# Side-chain variants of a minibinder against an Imperialibacter GNAT family acetyltransferase

Target acetyltransferase: MIRNYLPDDYAKVMEVFRLNVPQFFASKEEADLTDYLKEHGESYYVIEVKGEIIGAGGHHYPLPGVGRLSWDFFRPEVQGKGWGRKLINHSLDEIRSKKHVKRLEVWTSQQSYQFYAKFGFNVHRVEKDFWAKGFDLYHMEMIADKIQRPAFF

Starting minibinder: MTVPEYFAELRDLIAQLEAKKTALGRLGVLNAKEVRILQRLIDEFADAVEILAKSDMPDKVKGSYLRDAIKDAKKILAKLEQKLEAYRRQ

Co-folded model of the target and the binder:
Amino acid sequence: MIRNYLPDDYAKVMEVFRLNVPQFFASKEEADLTDYLKEHGESYYVIEVKGEIIGAGGHHYPLPGVGRLSWDFFRPEVQGKGWGRKLINHSLDEIRSKKHVKRLEVWTSQQSYQFYAKFGFNVHRVEKDFWAKGFDLYHMEMIADKIQRPAFF
Amino acid sequence: MTVPEYFAELRDLIAQLEAKKTALGRLGVLNAKEVRILQRLIDEFADAVEILAKSDMPDKVKGSYLRDAIKDAKKILAKLEQKLEAYRRQ
Repeated sequence: MIRNYLPDDYAKVMEVFRLNVPQFFASKEEADLTDYLKEHGESYYVIEVKGEIIGAGGHHYPLPGVGRLSWDFFRPEVQGKGWGRKLINHSLDEIRSKKHVKRLEVWTSQQSYQFYAKFGFNVHRVEKDFWAKGFDLYHMEMIADKIQRPAFF
Repeated sequence: MTVPEYFAELRDLIAQLEAKKTALGRLGVLNAKEVRILQRLIDEFADAVEILAKSDMPDKVKGSYLRDAIKDAKKILAKLEQKLEAYRRQ
């Protein structure tokens, strides 16, 4: 079940985040996630199965007319089982419900950009060691004619 | 921090980004494509400043946008400073 993040979920969300360190995130990014959840927790979501949080992710609007997916991660054992598609589509549906959004983007890394490509995001810019040493920025954008179309897969 | 203070901080960061873009472009650290991409990012921050300054949005909403923009601008500026330091050491 995908539901809104609540402040009481913080410890469980951080537990899942840490399972993704260091493969997908640098350990120093934990503080960034904490700040993000305080600022944008109302548009953050968790996947809950039988009382366990198995994944999390969400979105925010960094500039007027721009929607950005942010902080999407999952327990390793549930990857490849369709939960990622469901979570991303949930966030995209929320962004698309705001008719004024002109651009969709994600700021991700070399480890995750192919996952977002499946949803119609294309690489716009790459910056080596942007997040931390060994963690490059993959700045991806969804092309304009796909913003209002759901993914087929 | 207040909304006027956030505006002042973002305007200052935009100016610093412009200066670093120009300096690194002249040194050849950034190629022409990289300069164009960076200029587009800087222009987006400047456009956001103009949109938010003219908007009747509540200060809470303006503050959220400005804090996000400031955070992003700081990360970009830090990377540009790293490139300049690397150039100076060669």

The site comprised the target's Tyr61–Pro64 and Lys128–Trp131 loops, strands bearing Arg68, Trp107 and Arg125, and helical residues including Glu39 and His40. The 90-residue binder engaged it through helices 2 and 3. All structures and binding effects were computed, and none was measured. Each mutant was compared with the parent sequence, meaning the best design at that point.

## Helix 3 and the center of the site

K71H was predicted to diminish binding sharply. The binder's Lys71 had no persistent target partner, yet the histidine mutant could not be placed reliably. The contacts did not explain this sensitivity.

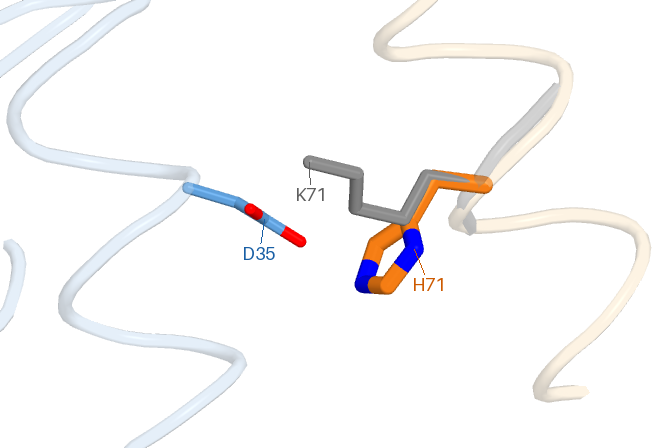
K71H overlaid on the parent pose near target Asp35, with the old side chain gray, the new one orange and target residues blue. Dashes in these pictures mark polar contacts in a single prediction; the discussion ignores those that don't recur across predictions.

D68N was expected to help, and it was carried forward. Asparagine kept aspartate's hydrogen bond to target His40 and its contact with Pro62, while adding a hydrogen bond to the Tyr61 backbone. Binder Ile76 also settled against target Trp107. The gain plausibly arose because an amide can donate a hydrogen bond, which a carboxylate cannot.

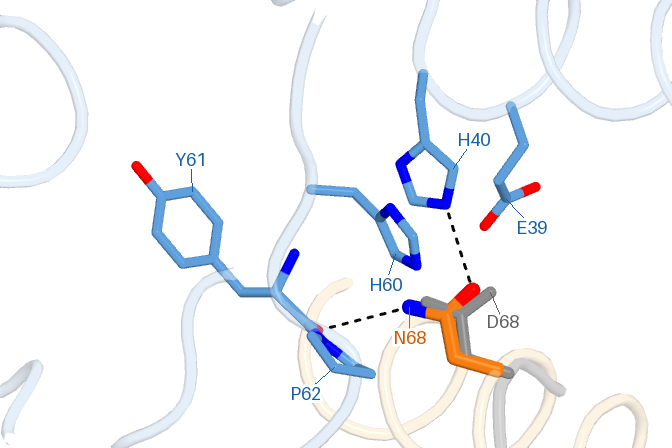
D68N with target Glu39, His40, His60, Tyr61 and Pro62.

The Y65D mutant was far less likely to bind, by the model. Binder Tyr65 had lain against target Tyr61, Leu63 and Pro64, and no dependable pose emerged with aspartate. A small, charged group probably could not cover this largely nonpolar loop.

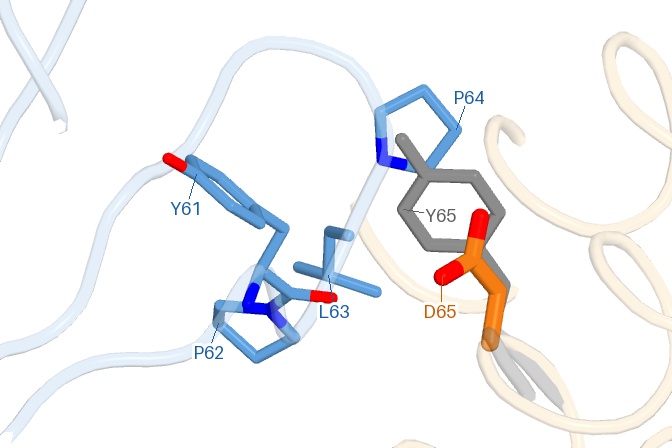
Y65D overlaid on the parent pose beside target Tyr61–Pro64.

A large loss of binding was predicted for D72R. Binder Asp72 had formed a salt bridge with target Arg68 and rested against Trp107, whereas the mutant's placement was uncertain. Reversing the charge likely turned attraction into repulsion.

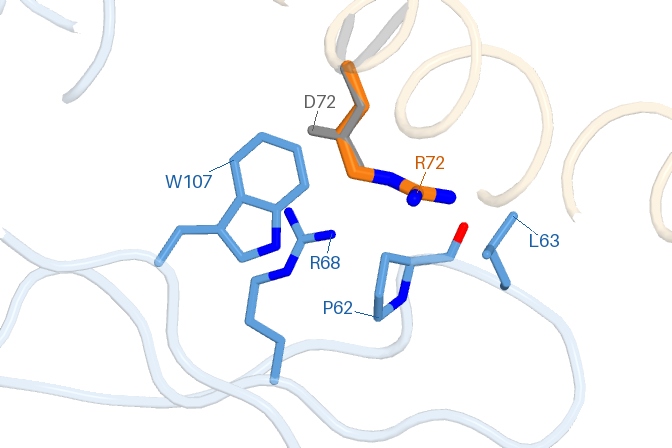
D72R overlaid on the parent pose near target Arg68 and Trp107.

N68V was expected to hurt. Valine made contact with target His60 and Pro62 but gave up asparagine's hydrogen bonds to His40 and the Tyr61 backbone. Nonpolar contact apparently could not replace them.

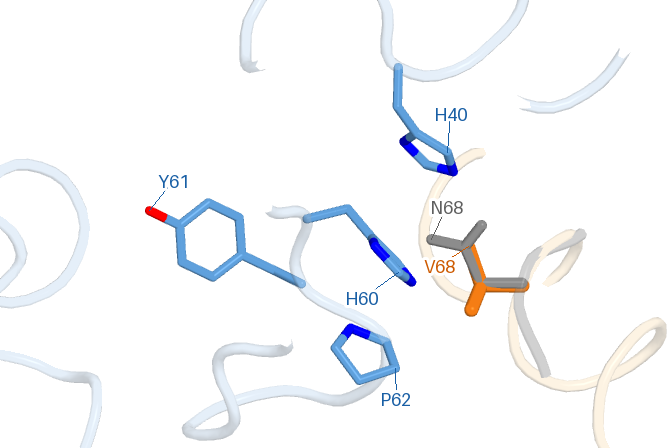
N68V with target His40, His60, Tyr61 and Pro62.

By the model, K75F made binding much less likely. Binder Lys75 had paired with target Asp32, and phenylalanine yielded no reliable arrangement of the complex. Although the target's Phe130 and Trp131 lay nearby, a rigid ring may have been difficult to accommodate.

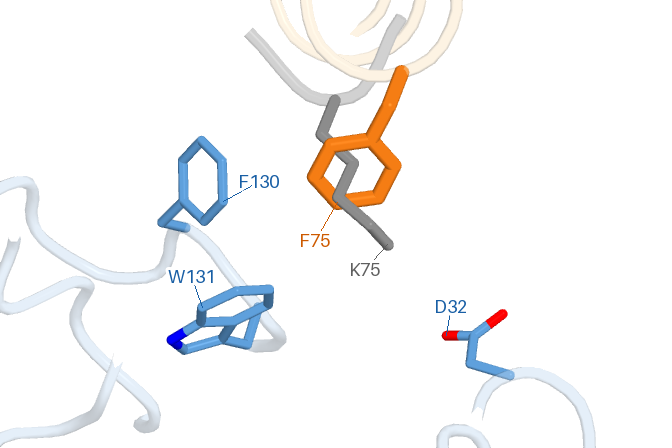
K75F with target Asp32, Phe130 and Trp131.

## The target's strands and the interface margins

I76V was predicted to diminish binding. Isoleucine had leaned on target Trp107, whereas valine only grazed Arg125. Binder Leu41 also lost contact with target Arg125, and binder Lys75 with target Asp32. Valine, one carbon smaller, seemed too short to reach the tryptophan.

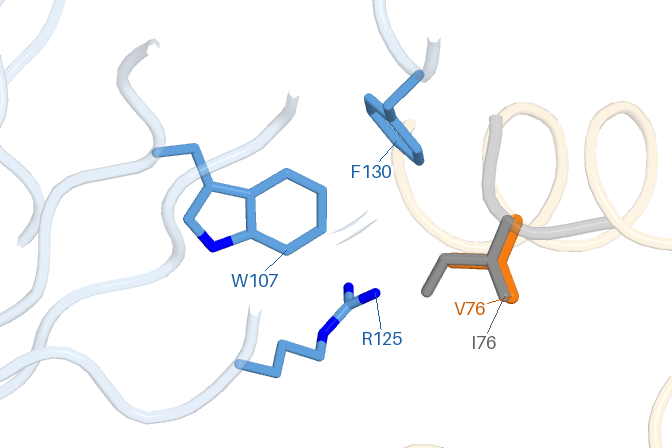
I76V with target Trp107, Arg125 and Phe130.

The model rated K83S, toward the end of helix 3, less likely to bind. Lysine's salt bridge to target Glu127 disappeared, and serine found no lasting partner. Binder Lys75 and Ile76 also parted from target Asp32 and Trp107, respectively, suggesting that the bridge steadied this stretch of helix.

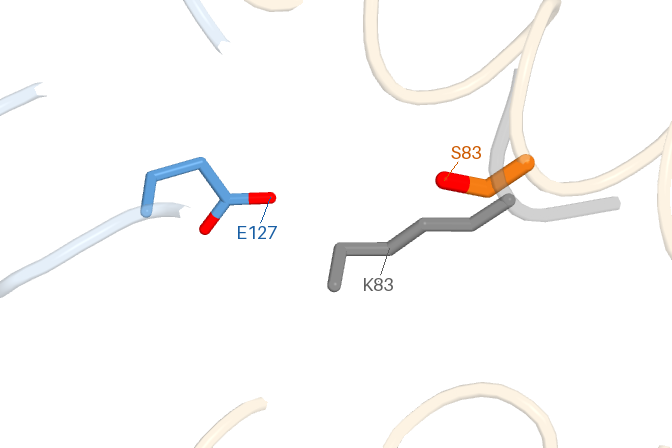
K83S with target Glu127.

On helix 2, L41H was expected to hurt considerably. Leucine's packing against target Arg125 became a hydrogen bond, while helix 3 lost its links to target Asp32, Trp107 and the Lys128 backbone. Arginine offers a hydrocarbon stem as well as a charge, and a nonpolar neighbor may have suited it better.

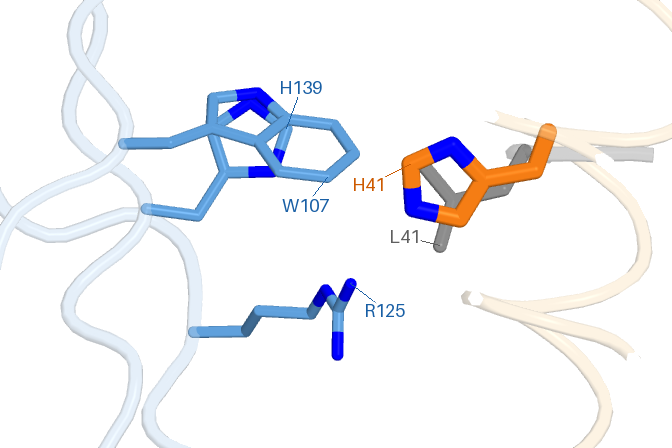
L41H with target Trp107, Arg125 and His139.

S64H, early in helix 3, was predicted to diminish binding greatly. Serine had only brushed target Glu39 in the parent sequence, but histidine left the binder without a well-defined pose. The ring may have needed more room than was available.

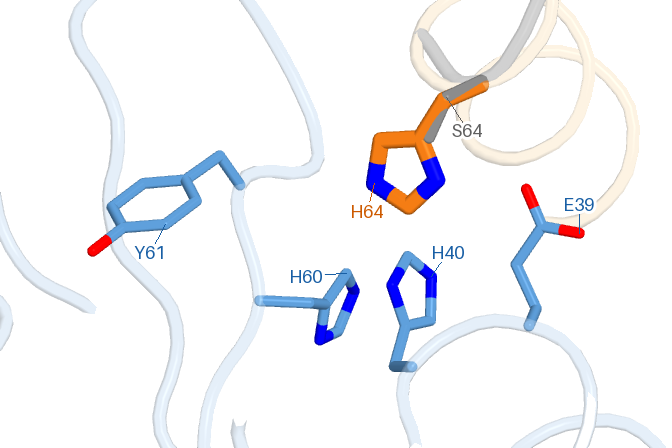
S64H overlaid on the parent pose near target Glu39, His40, His60 and Tyr61.

A boost in binding was predicted for L38H, and this helix 2 edit joined D68N in the parent sequence. Leucine had made no sustained target contact, and histidine just reached target Glu127. A polar residue may have suited that acidic neighbor, though so faint a contact explained little.

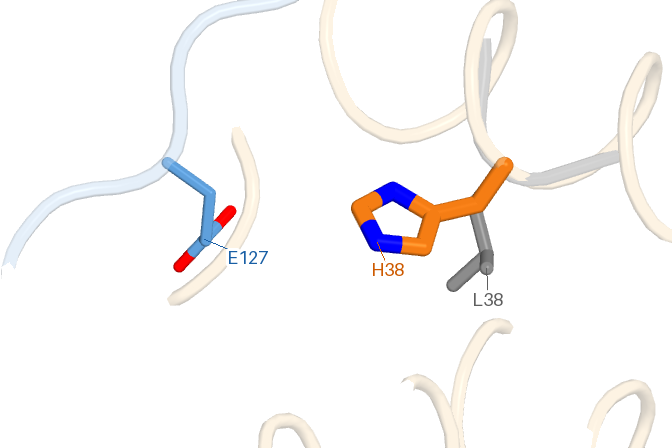
L38H with target Glu127.

K75S was expected to leave binding about unchanged and was not retained. In this parent sequence, binder Lys75 lay against target Phe130 without bridging to Asp32, and serine preserved the Phe130 contact. The positive charge therefore appeared dispensable here.

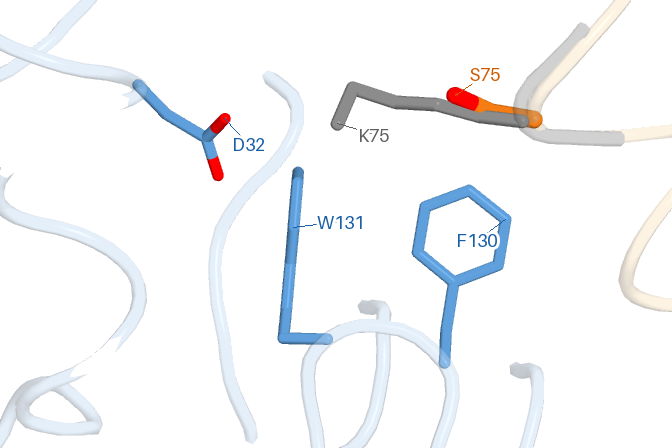
K75S with target Asp32, Phe130 and Trp131.

With I37H on helix 2, the model found binding far less likely. Histidine kept isoleucine's contact with target Arg125 and added a hydrogen bond to it, while binder Lys79 gained one to the target's Asp129 backbone. However, binder Arg40 and Leu41 disengaged from target His124 and Arg125, respectively. These losses probably outweighed the new bonds.

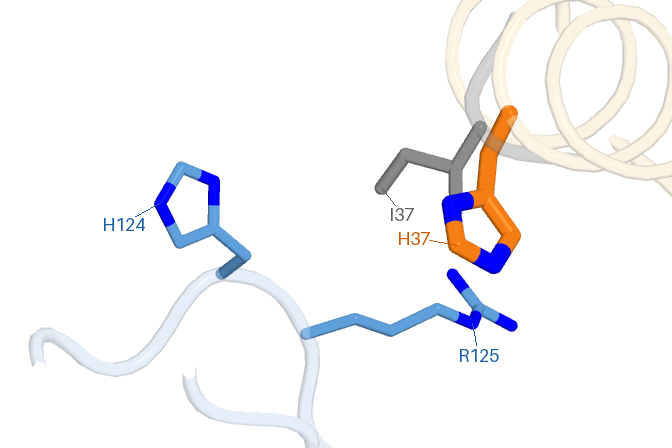
I37H with target His124 and Arg125.

## The target's loops and the neighboring Arg125

A69V on helix 3 was predicted to diminish binding substantially. Alanine had skimmed target Pro62 and Leu63, whereas valine pressed against Leu63. Binder Glu44 also gained contact with that leucine, and binder Lys75 left target Phe130. The added bulk may have shifted how the helix sat.

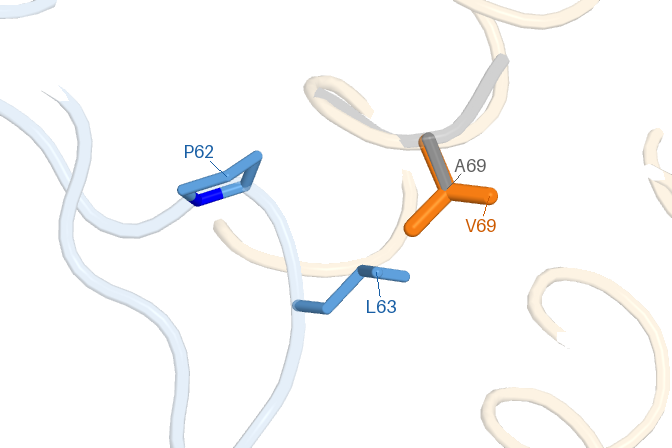
A69V with target Pro62 and Leu63.

L41K was expected to hurt severely. Leucine had rested on target Arg125, but the lysine mutant had no trustworthy placement. Charge repulsion was a likely contributor, and together with L41H the result suggested a need for a nonpolar residue.

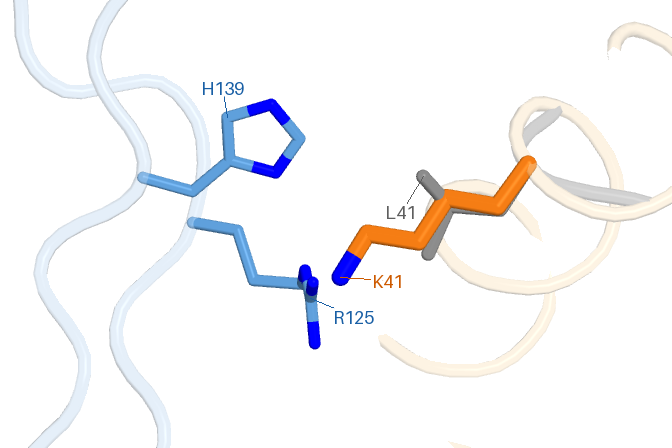
L41K overlaid on the parent pose near target Arg125 and His139.

The helix 3 edit K79N was predicted to boost binding and entered the parent sequence. Asparagine stayed against target Phe130 but dropped lysine's hydrogen bond to the Lys128 backbone. The contacts did not account for the gain, although a shorter side chain may have cost less to immobilize.

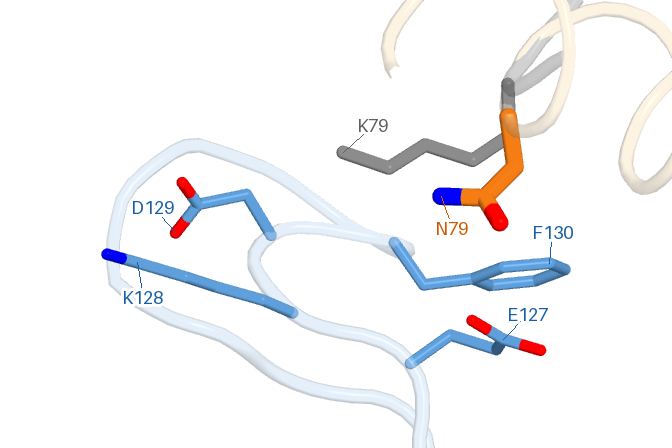
K79N with target Glu127, Lys128, Asp129 and Phe130.

The A69L mutant was less likely to bind, by the model. Leucine turned alanine's light touch on target Leu63 into fuller contact, and binder Lys75 regained its bridge to target Asp32. However, binder Ile37 lost its packing and Arg40 its hydrogen bond with target His124, and binder Ile51 left target Pro64. Extra bulk again seemed disruptive. Valine's larger penalty, against a different parent sequence, perhaps reflected its poorer fit to helices.

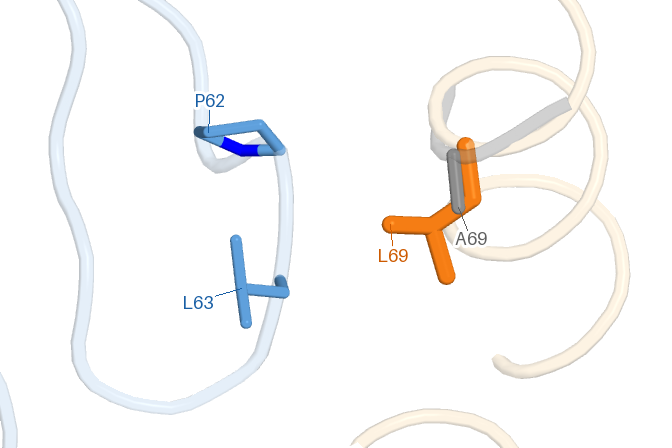
A69L with target Pro62 and Leu63.

Essentially no change in binding was predicted for Q82E on helix 3, and glutamine was kept. Its hydrogen bond to the target's Asp129 backbone vanished with glutamate, which found no stable partner. That bond evidently may have contributed little.

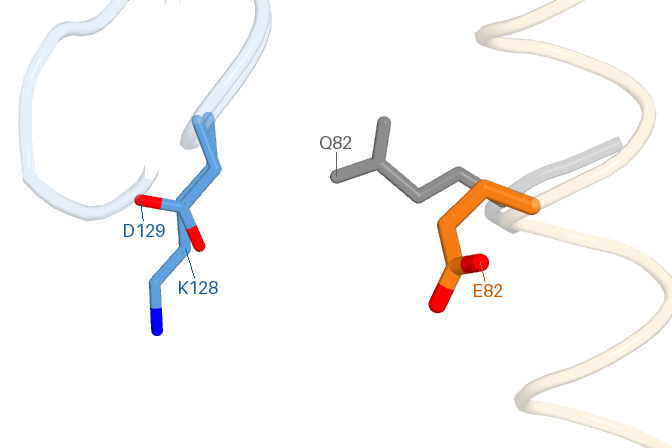
Q82E with target Lys128 and Asp129.

## The interface as a whole

The best design combined L38H, D68N and K79N and was, by the model, far more likely to bind than the starting minibinder. Its interface was predicted with confidence.

Final minibinder: MTVPEYFAELRDLIAQLEAKKTALGRLGVLNAKEVRIHQRLIDEFADAVEILAKSDMPDKVKGSYLRNAIKDAKKILANLEQKLEAYRRQ

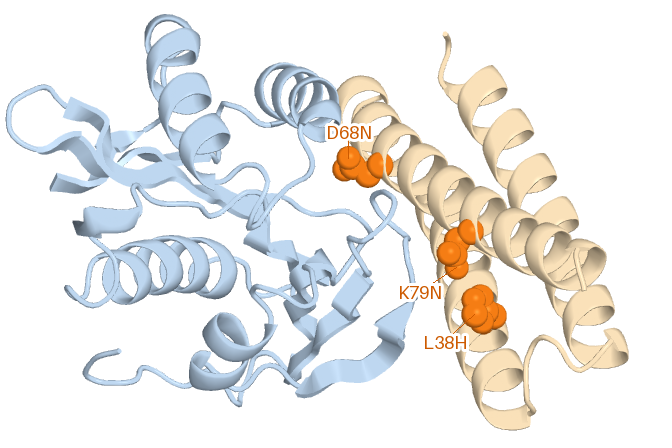
The final complex, with the target pale blue, the binder pale orange and side chains that differ from the start as orange spheres.

On binder helix 3, the predictions favored an aromatic Tyr65 over the target's Tyr61–Pro64 loop and an amide at position 68 to hydrogen-bond with target His40 and the Tyr61 backbone. They also favored an acidic Asp72 opposite target Arg68, the full hydrophobic reach of Ile76 toward target Trp107, and a basic Lys83 beside target Glu127. On helix 2, nonpolar Ile37 and Leu41 were preferred against target Arg125.

At the binder's margins, the predictions favored the polar His38 and Asn79 and tolerated serine at 75 or glutamate at 82. They argued against enlarging Ala69, placing histidine at 64 or 71 or phenylalanine at 75, introducing positive charge at 41 or 72, and trading the nonpolar residues of helix 2 that faced target Arg125 for hydrogen-bonding ones.